Tuning a nanobody against soluble interferon alpha/beta receptor OPG204

The target, OPG204 from Acanthomorphata (possibly a single domain): MCSSVSQDDSPKIFGPRYVRIKAHPGEQLFLHCEAFANPKDVTLIYWLVNGSFPEDLLCSDRIVESEESTLDNGAVLQRSLMLKNVTSEDFKSNFTCVVTNAAGMTQKNILLVARGKKRKHFTSRQ

The starting nanobody: DVQLVESGGGLVQAGGSLRVSCAASGRTSSITAVGWFRQAPGKEREFVAAIIFIVDSAYYADSVKGRFTISRDSAKNTVYLQMNSLKPEDTAVYYCAASVNPYYSRINRDDDYDYWGQGTQVTVSS

This is the structural model for those sequences.
């Protein structure tokens, strides 16, 4: 007999739990987090930077958390983190999206990595 | 797949106004951001404005801030760029572009936009 019980109620984040994102200093960058939610339950989604809430950081106006939003009648929660200006210190930081409900907690960890000099300044193409 | 069609370009006198539109079709629910870029003859393509759907926020290049407004009508799957106080240096082909990246968005980098329209000519005469 197969049954789906409380173990399946733990929150689920879309995509891999460990993500490296290529970036350059000076870029404006949004980090996105999406999670599957049961609309009948309370599910929280939020960001941490090195374990701290963005509003508690010393330079808090540079790193800003978006309002929570929903898709599919509450089945998908979204929350983004804006880096207004990527700094060299951001490459040493761990950006964590946390999703939690009564059944448990799941995290998505993002690290920024520097790319080699193949990128053009100011979004050039062609 | 997503298809973008710009419209509304034309000839306008300096100081005038013009609204260009970007109509999206196809899998429009996957779009996370729309940006406007422009390219004048002999110049590199440059960022103009973007709207990031998840955070419902608009961002502008310094050269157009206070004069241009980006907005969207999600019911019509259309993004607008209202251009006021136009100057001859605003003369260019205006392109809209869409990102479908669920993990991150870069506001002013054209290599992070996945789908592009064919462009609409805006000419500002003195």
């Amino acid at each position: 007999m197969c049954s789906s019980v409380s173990q399946d109620d733990s929150p689920k984040i879309f995509g891999p739990r460990y993500v490296r994102i290529k970036a350059h200093p000076g870029e404006q960058l949004f980090l996105h987090c999406e999670a599957f939610a049961n609309p009948k339950d309370v599910t929280l989604i939020y960001w941490l930077v090195n374990g701290s809430f963005p509003e508690d950081l010393l330079c808090s106006d540079r790193i800003v958390e978006s309002e929570e939003s929903t898709l599919d009648n509450g089945a998908v929660l979204q929350r983004s983190l804006m880096l207004k200006n990527v700094t060299s210190e951001d490459f040493k930081s761990n950006f964590t999206c946390v999703v939690t409900n009564a059944a448990g907690m799941t995290q998505k960890n993002i690290l920024l990595v520097a790319r080699g000099k193949k990128r053009k300044h100011f979004t050039s193409r062609q | 797949d997503v298809q973008l069609v710009e419209s509304g370009g034309g000839l306008v006198q300096a100081g005038g106004s013009l609204r260009v539109s970007c109509a999206a079709s196809g899998r429009t629910s996957s779009i996370t951001a729309v940006g406007w870029f422009r390219q004048a003859p002999g110049k590199e393509r440059e960022f103009v404005a973007a709207i990031i759907f998840i955070v419902d926020s608009a961002y502008y290049a310094d050269s157009v801030k206070g004069r241009f407004t980006i907005s969207r009508d999600s019911a019509k799957n259309t993004v607008y760029l209202q251009m006021n106080s136009l100057k001859p240096e605003d003369t260019a082909v205006y392109y809209c572009a869409a990102s479908v990246n669920p993990y991150y968005s870069r506001i002013n980098r054209d290599d992070d936009y996945d789908y592009w329209g064919q462009g609409t000519q805006v000419t500002v005469s003195s």

The site centers on the target's strand from Glu27 to His32, flanked by Pro16, Ile21, Lys22, Gln78 and Met82. The binder's CDR3 runs along it, with Tyr103 and Ser105 making backbone hydrogen bonds to the target's His32 and Phe30. From CDR2, Ile54, Val55 and Tyr59 rest on the surface around those two target residues. Numbering is sequential along each chain, not by an antibody scheme.

Every structure and every effect on binding here is computed, not measured. Each variant is built on and compared with the current lead, initially the starting nanobody.

Variant 1. Which way does D112S shift affinity? Prediction: downward; affinity likely drops. The binder's Asp112, in CDR3, has no steady target contact, yet with serine there the complex cannot be modelled confidently. No lost contact explains this; the aspartate may help shape the loop.

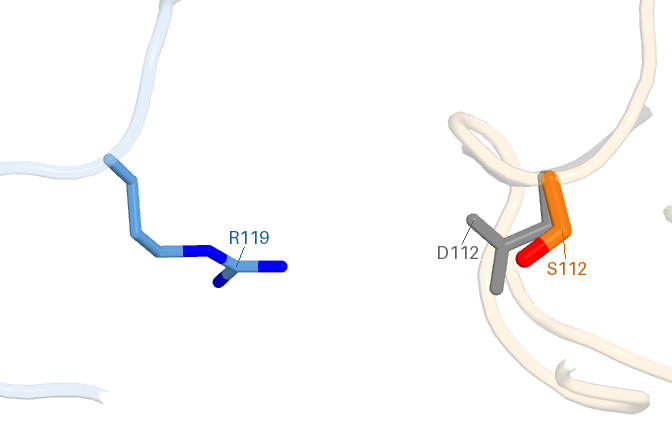
D112S near the target's Arg119, with the old side chain gray, the new one orange and target residues blue. Dashes in these pictures mark polar contacts in a single prediction; the text follows the consensus of the predictions, so the two can differ.

Variant 2. What is your best estimate: do Y104K and R109Y strengthen, weaken or preserve binding? Prediction: they weaken it. In the lead, CDR3's Tyr104 lies against the target's Ile21, Leu29 and Leu31, while Arg109 forms a salt bridge with the target's Glu27. The variant has no dependable pose. Putting charge on a hydrophobic patch or removing the ion pair could each be responsible.

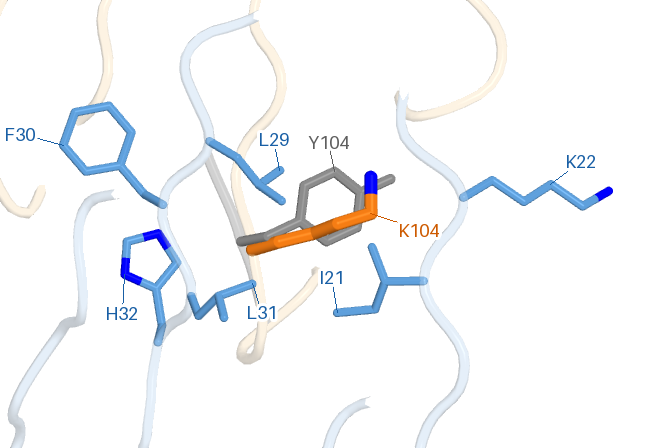
Y104K with the target's Ile21, Lys22 and Leu29 through His32.

Variant 3. Are I52T and D110S together enhancing, neutral or detrimental? Prediction: detrimental. The binder's Ile52, in CDR2, only grazes the target's His32, and Asp110, in CDR3, has no lasting partner on the target. The variant's placement becomes uncertain, which such sparse contacts do not explain.

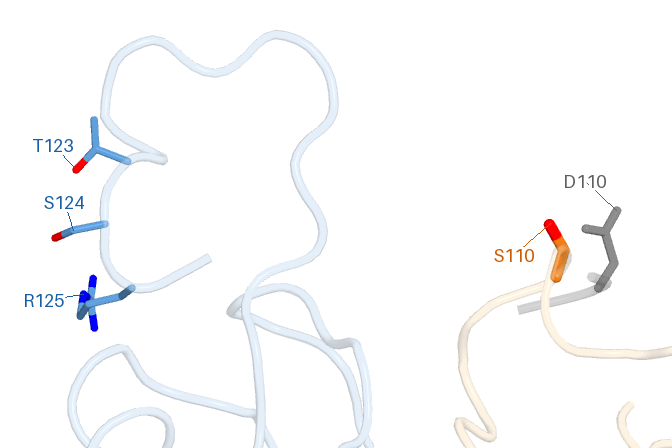
D110S with the target's Thr123, Ser124 and Arg125.

Variant 4. Should you prioritize V55T when choosing binders to make? Prediction: yes; modelled binding rises. The binder's Val55 leans on the target's Phe30, whereas Thr55 just brushes the target's Ser66 and Ser80. The binder's Pro102 also loses contact with the target's Phe14. A hydroxyl may suit the neighboring serines, but the contacts offer no clear reason for the gain. This variant becomes the current lead.

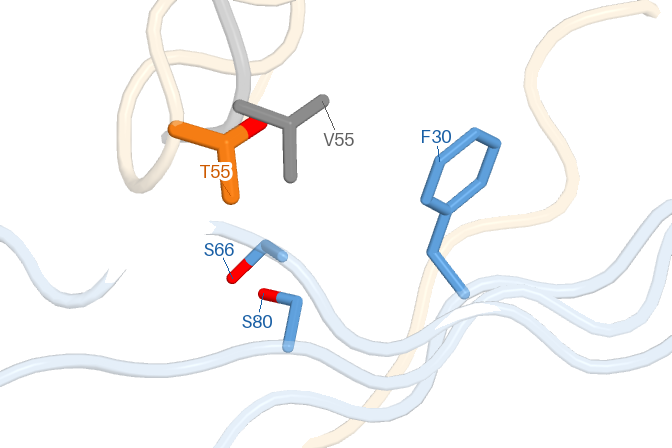
V55T with the target's Phe30, Ser66 and Ser80.

Variant 5. Are I54V and P102S bad news for binding? Prediction: no, the news is neutral. The binder's Ile54 touches the target's His32 and Gln78 and hydrogen-bonds through its backbone to Ser69; the shorter valine keeps only Gln78. At binder position 102, proline skims the target's His32, and serine skims His32 and Glu34. These contacts seem to tolerate some variation. Neither change is kept.

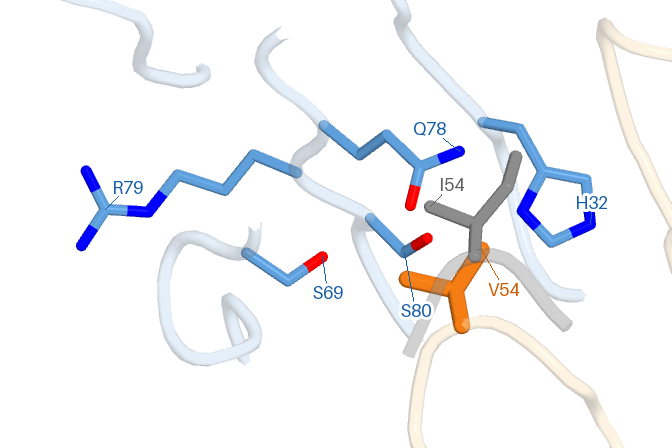
I54V with the target's His32, Ser69, Gln78, Arg79 and Ser80.

Variant 6. Does S105V make this a weaker binder? Prediction: no, a much stronger one. The binder's Val105 keeps the backbone hydrogen bond to the target's Phe30 but gives up serine's bond to His32, and the pose shifts. The binder's Ile54 and Thr55 now meet the target's Phe30, and Ile107 reaches Met82. Meanwhile Ile54 leaves the target's Gln78, Tyr59 leaves Phe30, and Arg106 loses its salt bridge with Glu27. Valine's branched side chain favors an extended backbone, which plausibly helps CDR3 pair with the target strand. The current lead now carries V55T and S105V.

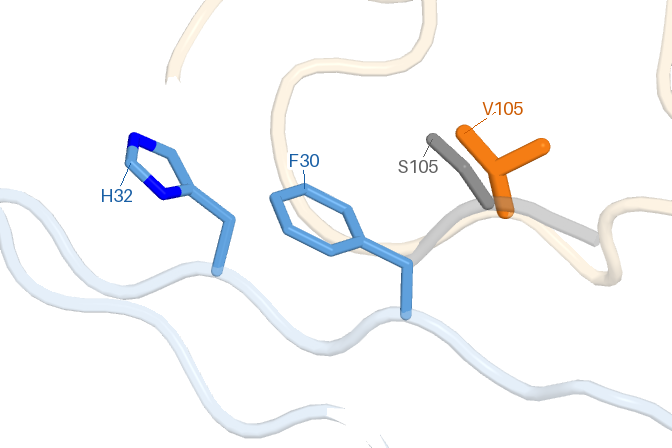
S105V with the target's Phe30 and His32.

Variant 7. In which direction do D112N and Y113W move affinity? Prediction: sharply downward. Neither Asp112 nor Tyr113 of the binder steadily touches the target, yet no reliable pose emerges. Losing a charge or adding a larger ring might disturb CDR3's shape, though their effects cannot be separated.

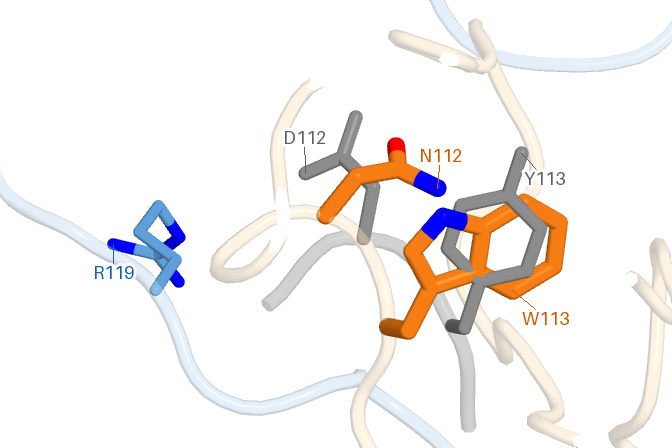
D112N and Y113W near the target's Arg119.

Variant 8. Would you estimate that R106K strengthens, weakens or preserves binding? Prediction: it preserves it. Like arginine, lysine at this CDR3 position hydrogen-bonds to the backbone of the target's Lys22, although the binder's Ile107 stops packing against the target's Gln28. One long, positive side chain seems to serve as well as the other. The lead keeps arginine.

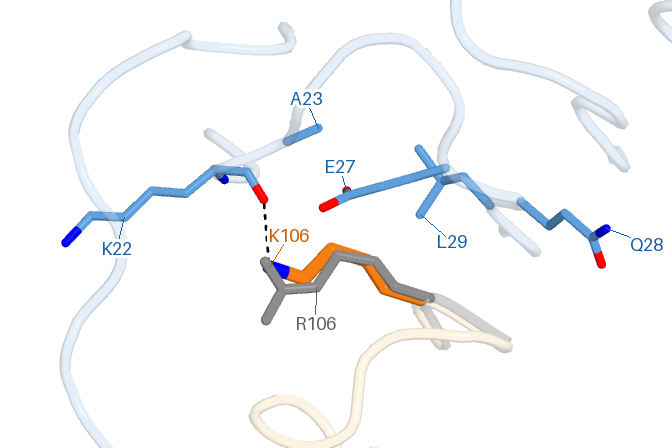
R106K with the target's Lys22, Ala23, Glu27, Gln28 and Leu29.

Variant 9. How would you classify A33G: enhancing, neutral or detrimental? Prediction: detrimental. Neither alanine nor glycine at this CDR1 position holds a target contact, and the binder's Arg106 even gains packing against the target's Lys22. The contacts leave the decline unexplained.

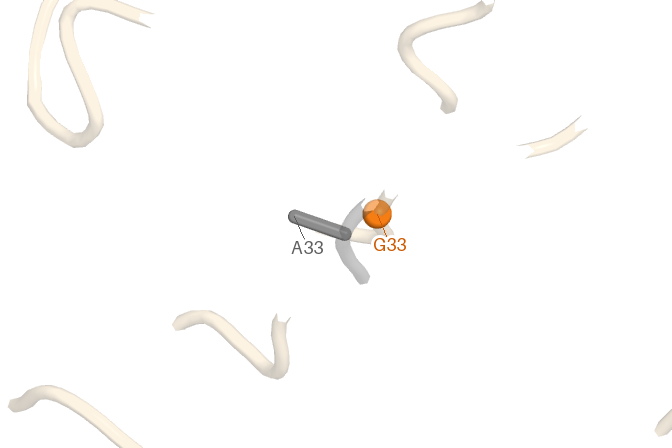
A33G, with no target residue close enough to be drawn.

Variant 10. Does D112F deserve priority? Prediction: no; expected binding falls steeply. An aromatic ring replaces the binder's Asp112, and the model finds no convincing pose. Since serine also fares poorly here, bulk alone is an unlikely explanation; the aspartate itself seems to matter.

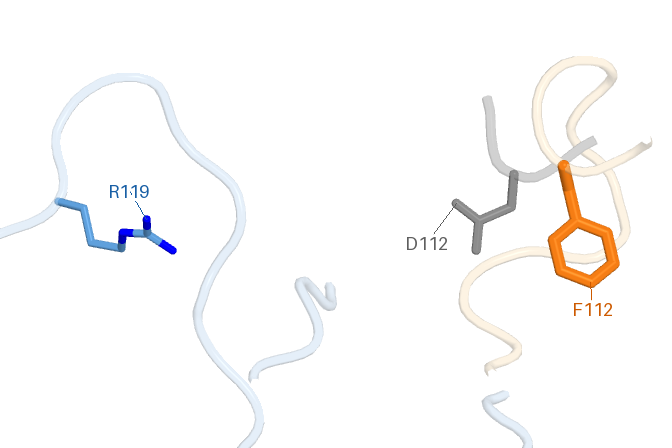
D112F near the target's Arg119.

Variant 11. Is Y59H bad news for binding? Prediction: no, it makes little difference. The binder's Tyr59 rests against the target's Met82, and histidine does the same. A smaller ring appears sufficient for this CDR2 contact. The lead retains tyrosine.

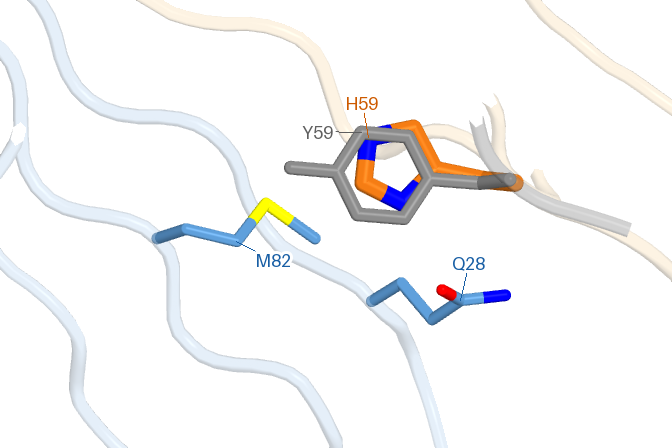
Y59H with the target's Gln28 and Met82.

Variant 12. Do R27Y and Y104M make this a weaker binder? Prediction: yes, far weaker. The binder's Arg27, in CDR1, has no steady target contact, while its Tyr104 covers the target's Ile21, Leu29 and Leu31. The variant cannot be placed with confidence. Flexible methionine may fill that patch less well than a flat ring, but R27Y could also contribute.

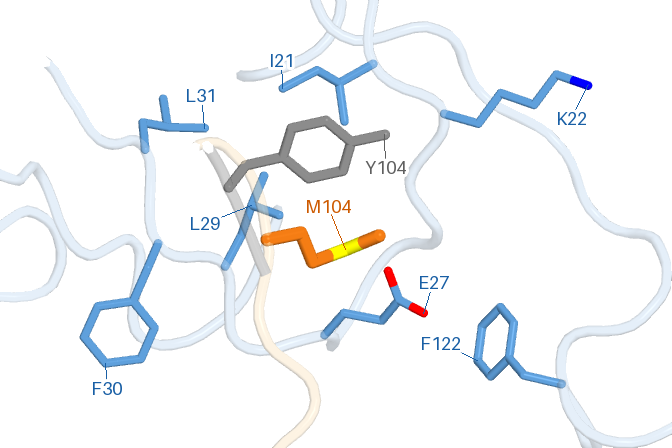
Y104M with the target's Ile21, Lys22, Glu27, Leu29, Phe30, Leu31 and Phe122.

Variant 13. Which way do D112F and D114S shift affinity? Prediction: strongly downward. Both binder aspartates lack steady target contacts, and the resulting pose is unreliable. D112F alone already causes a large predicted loss, so this says little about D114S.

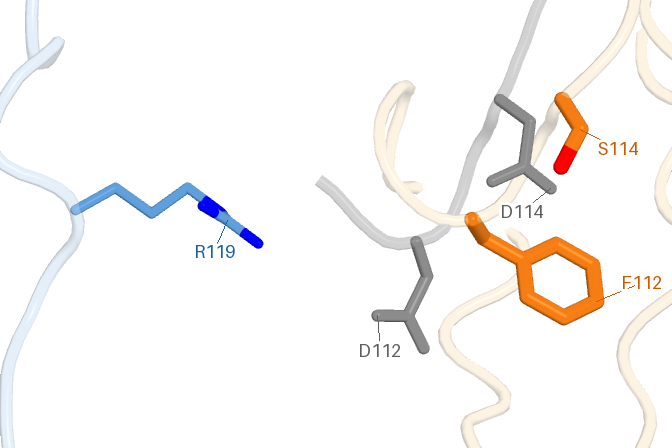
D112F and D114S near the target's Arg119.

Variant 14. By your estimate, do Y59W and I107Q strengthen, weaken or preserve binding? Prediction: they greatly weaken it. In the lead, Tyr59 touches the target's Met82, while Ile107 nestles against Gln28, Phe30 and Met82 and shares a backbone hydrogen bond with Gln28. The variant yields no trustworthy pose. Polar glutamine may suit this largely hydrophobic spot poorly, or tryptophan may crowd it.

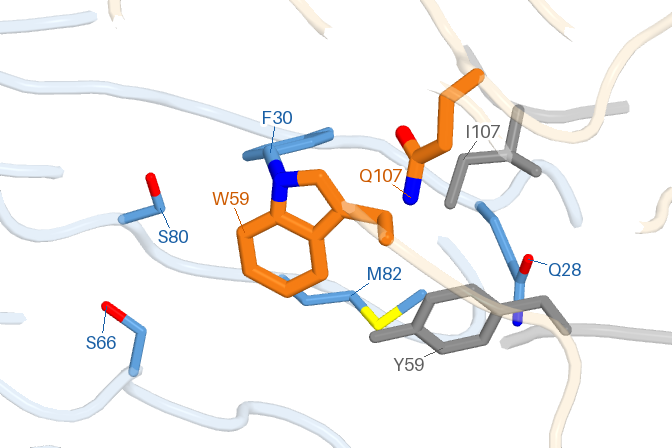
Y59W and I107Q with the target's Gln28, Phe30, Ser66, Ser80 and Met82.

Variant 15. Is the pair Y103L and Y104L enhancing, neutral or detrimental? Prediction: highly detrimental. The binder's Tyr103 lies over the target's Phe14, Gly15 and Pro16 and bonds to the His32 backbone, while Tyr104 covers Ile21, Leu29 and Leu31. With two leucines, the binding arrangement is in doubt. Hydrophobicity alone seems insufficient; at least one position probably needs tyrosine's size or shape.

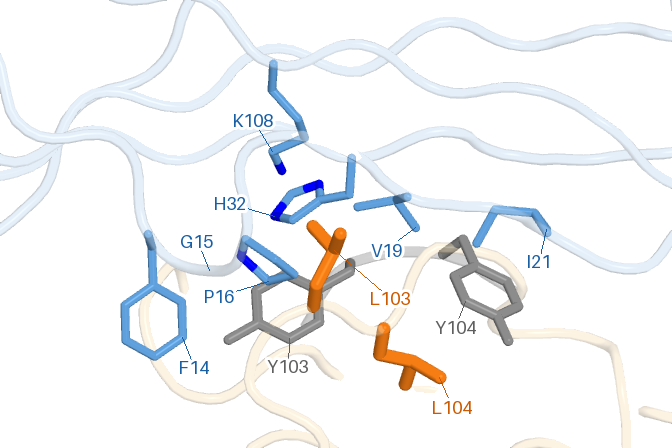
Y103L and Y104L with the target's Phe14, Gly15, Pro16, Val19, Ile21, His32 and Lys108.

Variant 16. Should V105N go to the front of the queue? Prediction: no; computed binding falls markedly. The binder's Val105 pairs backbone to backbone with the target's Phe30, and asparagine leaves no credible pose. Like serine, asparagine is polar and less inclined to form strands, which could explain why both trail valine.

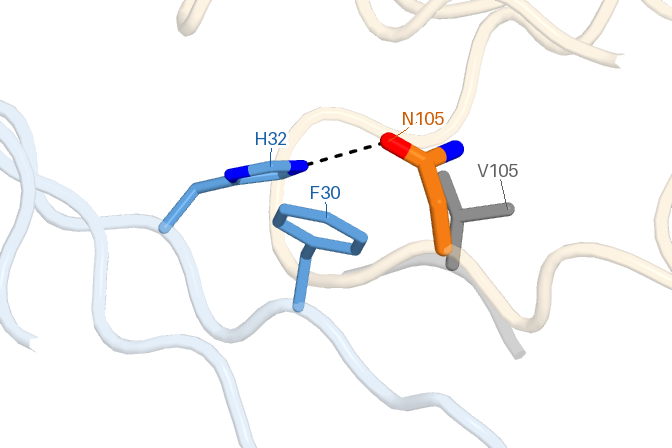
V105N with the target's Phe30 and His32.

Variant 17. Are A33G and R106V bad news for binding? Prediction: no, good news; binding is expected to rise. The binder's Gly33 has no steady target contact. Val106 trades arginine's hydrogen bond to the target's Lys22 backbone for packing against Glu27. Because A33G alone is unfavorable on the same lead, the gain points to R106V, at least alongside glycine. A second strand-favoring residue may steady CDR3. Both changes are carried forward.

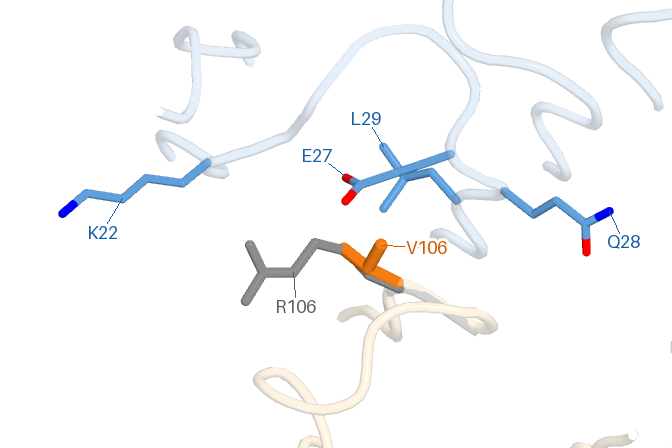
R106V with the target's Lys22, Glu27, Gln28 and Leu29.

The best design overall carries A33G, V55T, S105V and R106V. It has a confidently modelled interface and is predicted to bind far better than the start: DVQLVESGGGLVQAGGSLRVSCAASGRTSSITGVGWFRQAPGKEREFVAAIIFITDSAYYADSVKGRFTISRDSAKNTVYLQMNSLKPEDTAVYYCAASVNPYYVVINRDDDYDYWGQGTQVTVSS

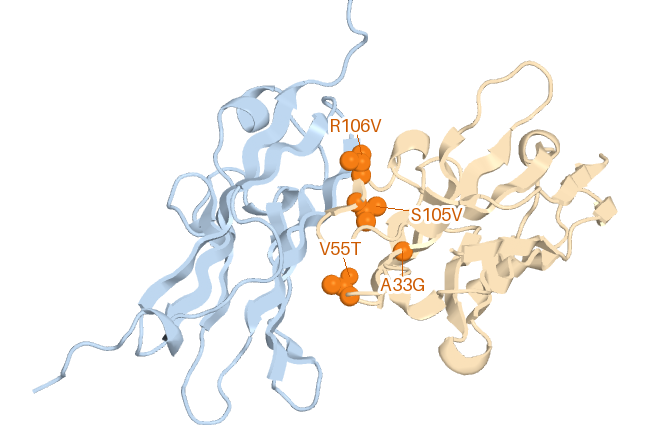
The final complex, with the target pale blue, the binder pale orange and side chains that differ from the start as orange spheres.

What does this target want? The predictions favor a CDR3 that pairs with its strand, with binder residues 103, 105 and 107 making backbone hydrogen bonds to the target's His32, Phe30 and Gln28. They favor valine at 105 and, with Gly33, at 106. They also support keeping Tyr103 over the target's Gly15 and Pro16, Tyr104 on its Ile21, Leu29 and Leu31, and hydrophobic Ile107 against its Phe30 and Met82, though these three were only replaced in double changes.

In the final model, CDR2's Ile52, Ile54 and Thr55 gather around the target's Phe30, and Tyr59 meets its Met82, where histidine also serves. The binder's Asn108 hydrogen-bonds to the target's Gln28 backbone. Arg109 and Asp111 form salt bridges with the target's Glu27 and Arg115 respectively, although Arg109 also sits near the like charge of Arg115.

The predictions argue against serine or asparagine at binder position 105, against A33G alone, and against replacing Asp112, which appears important even without a steady target contact.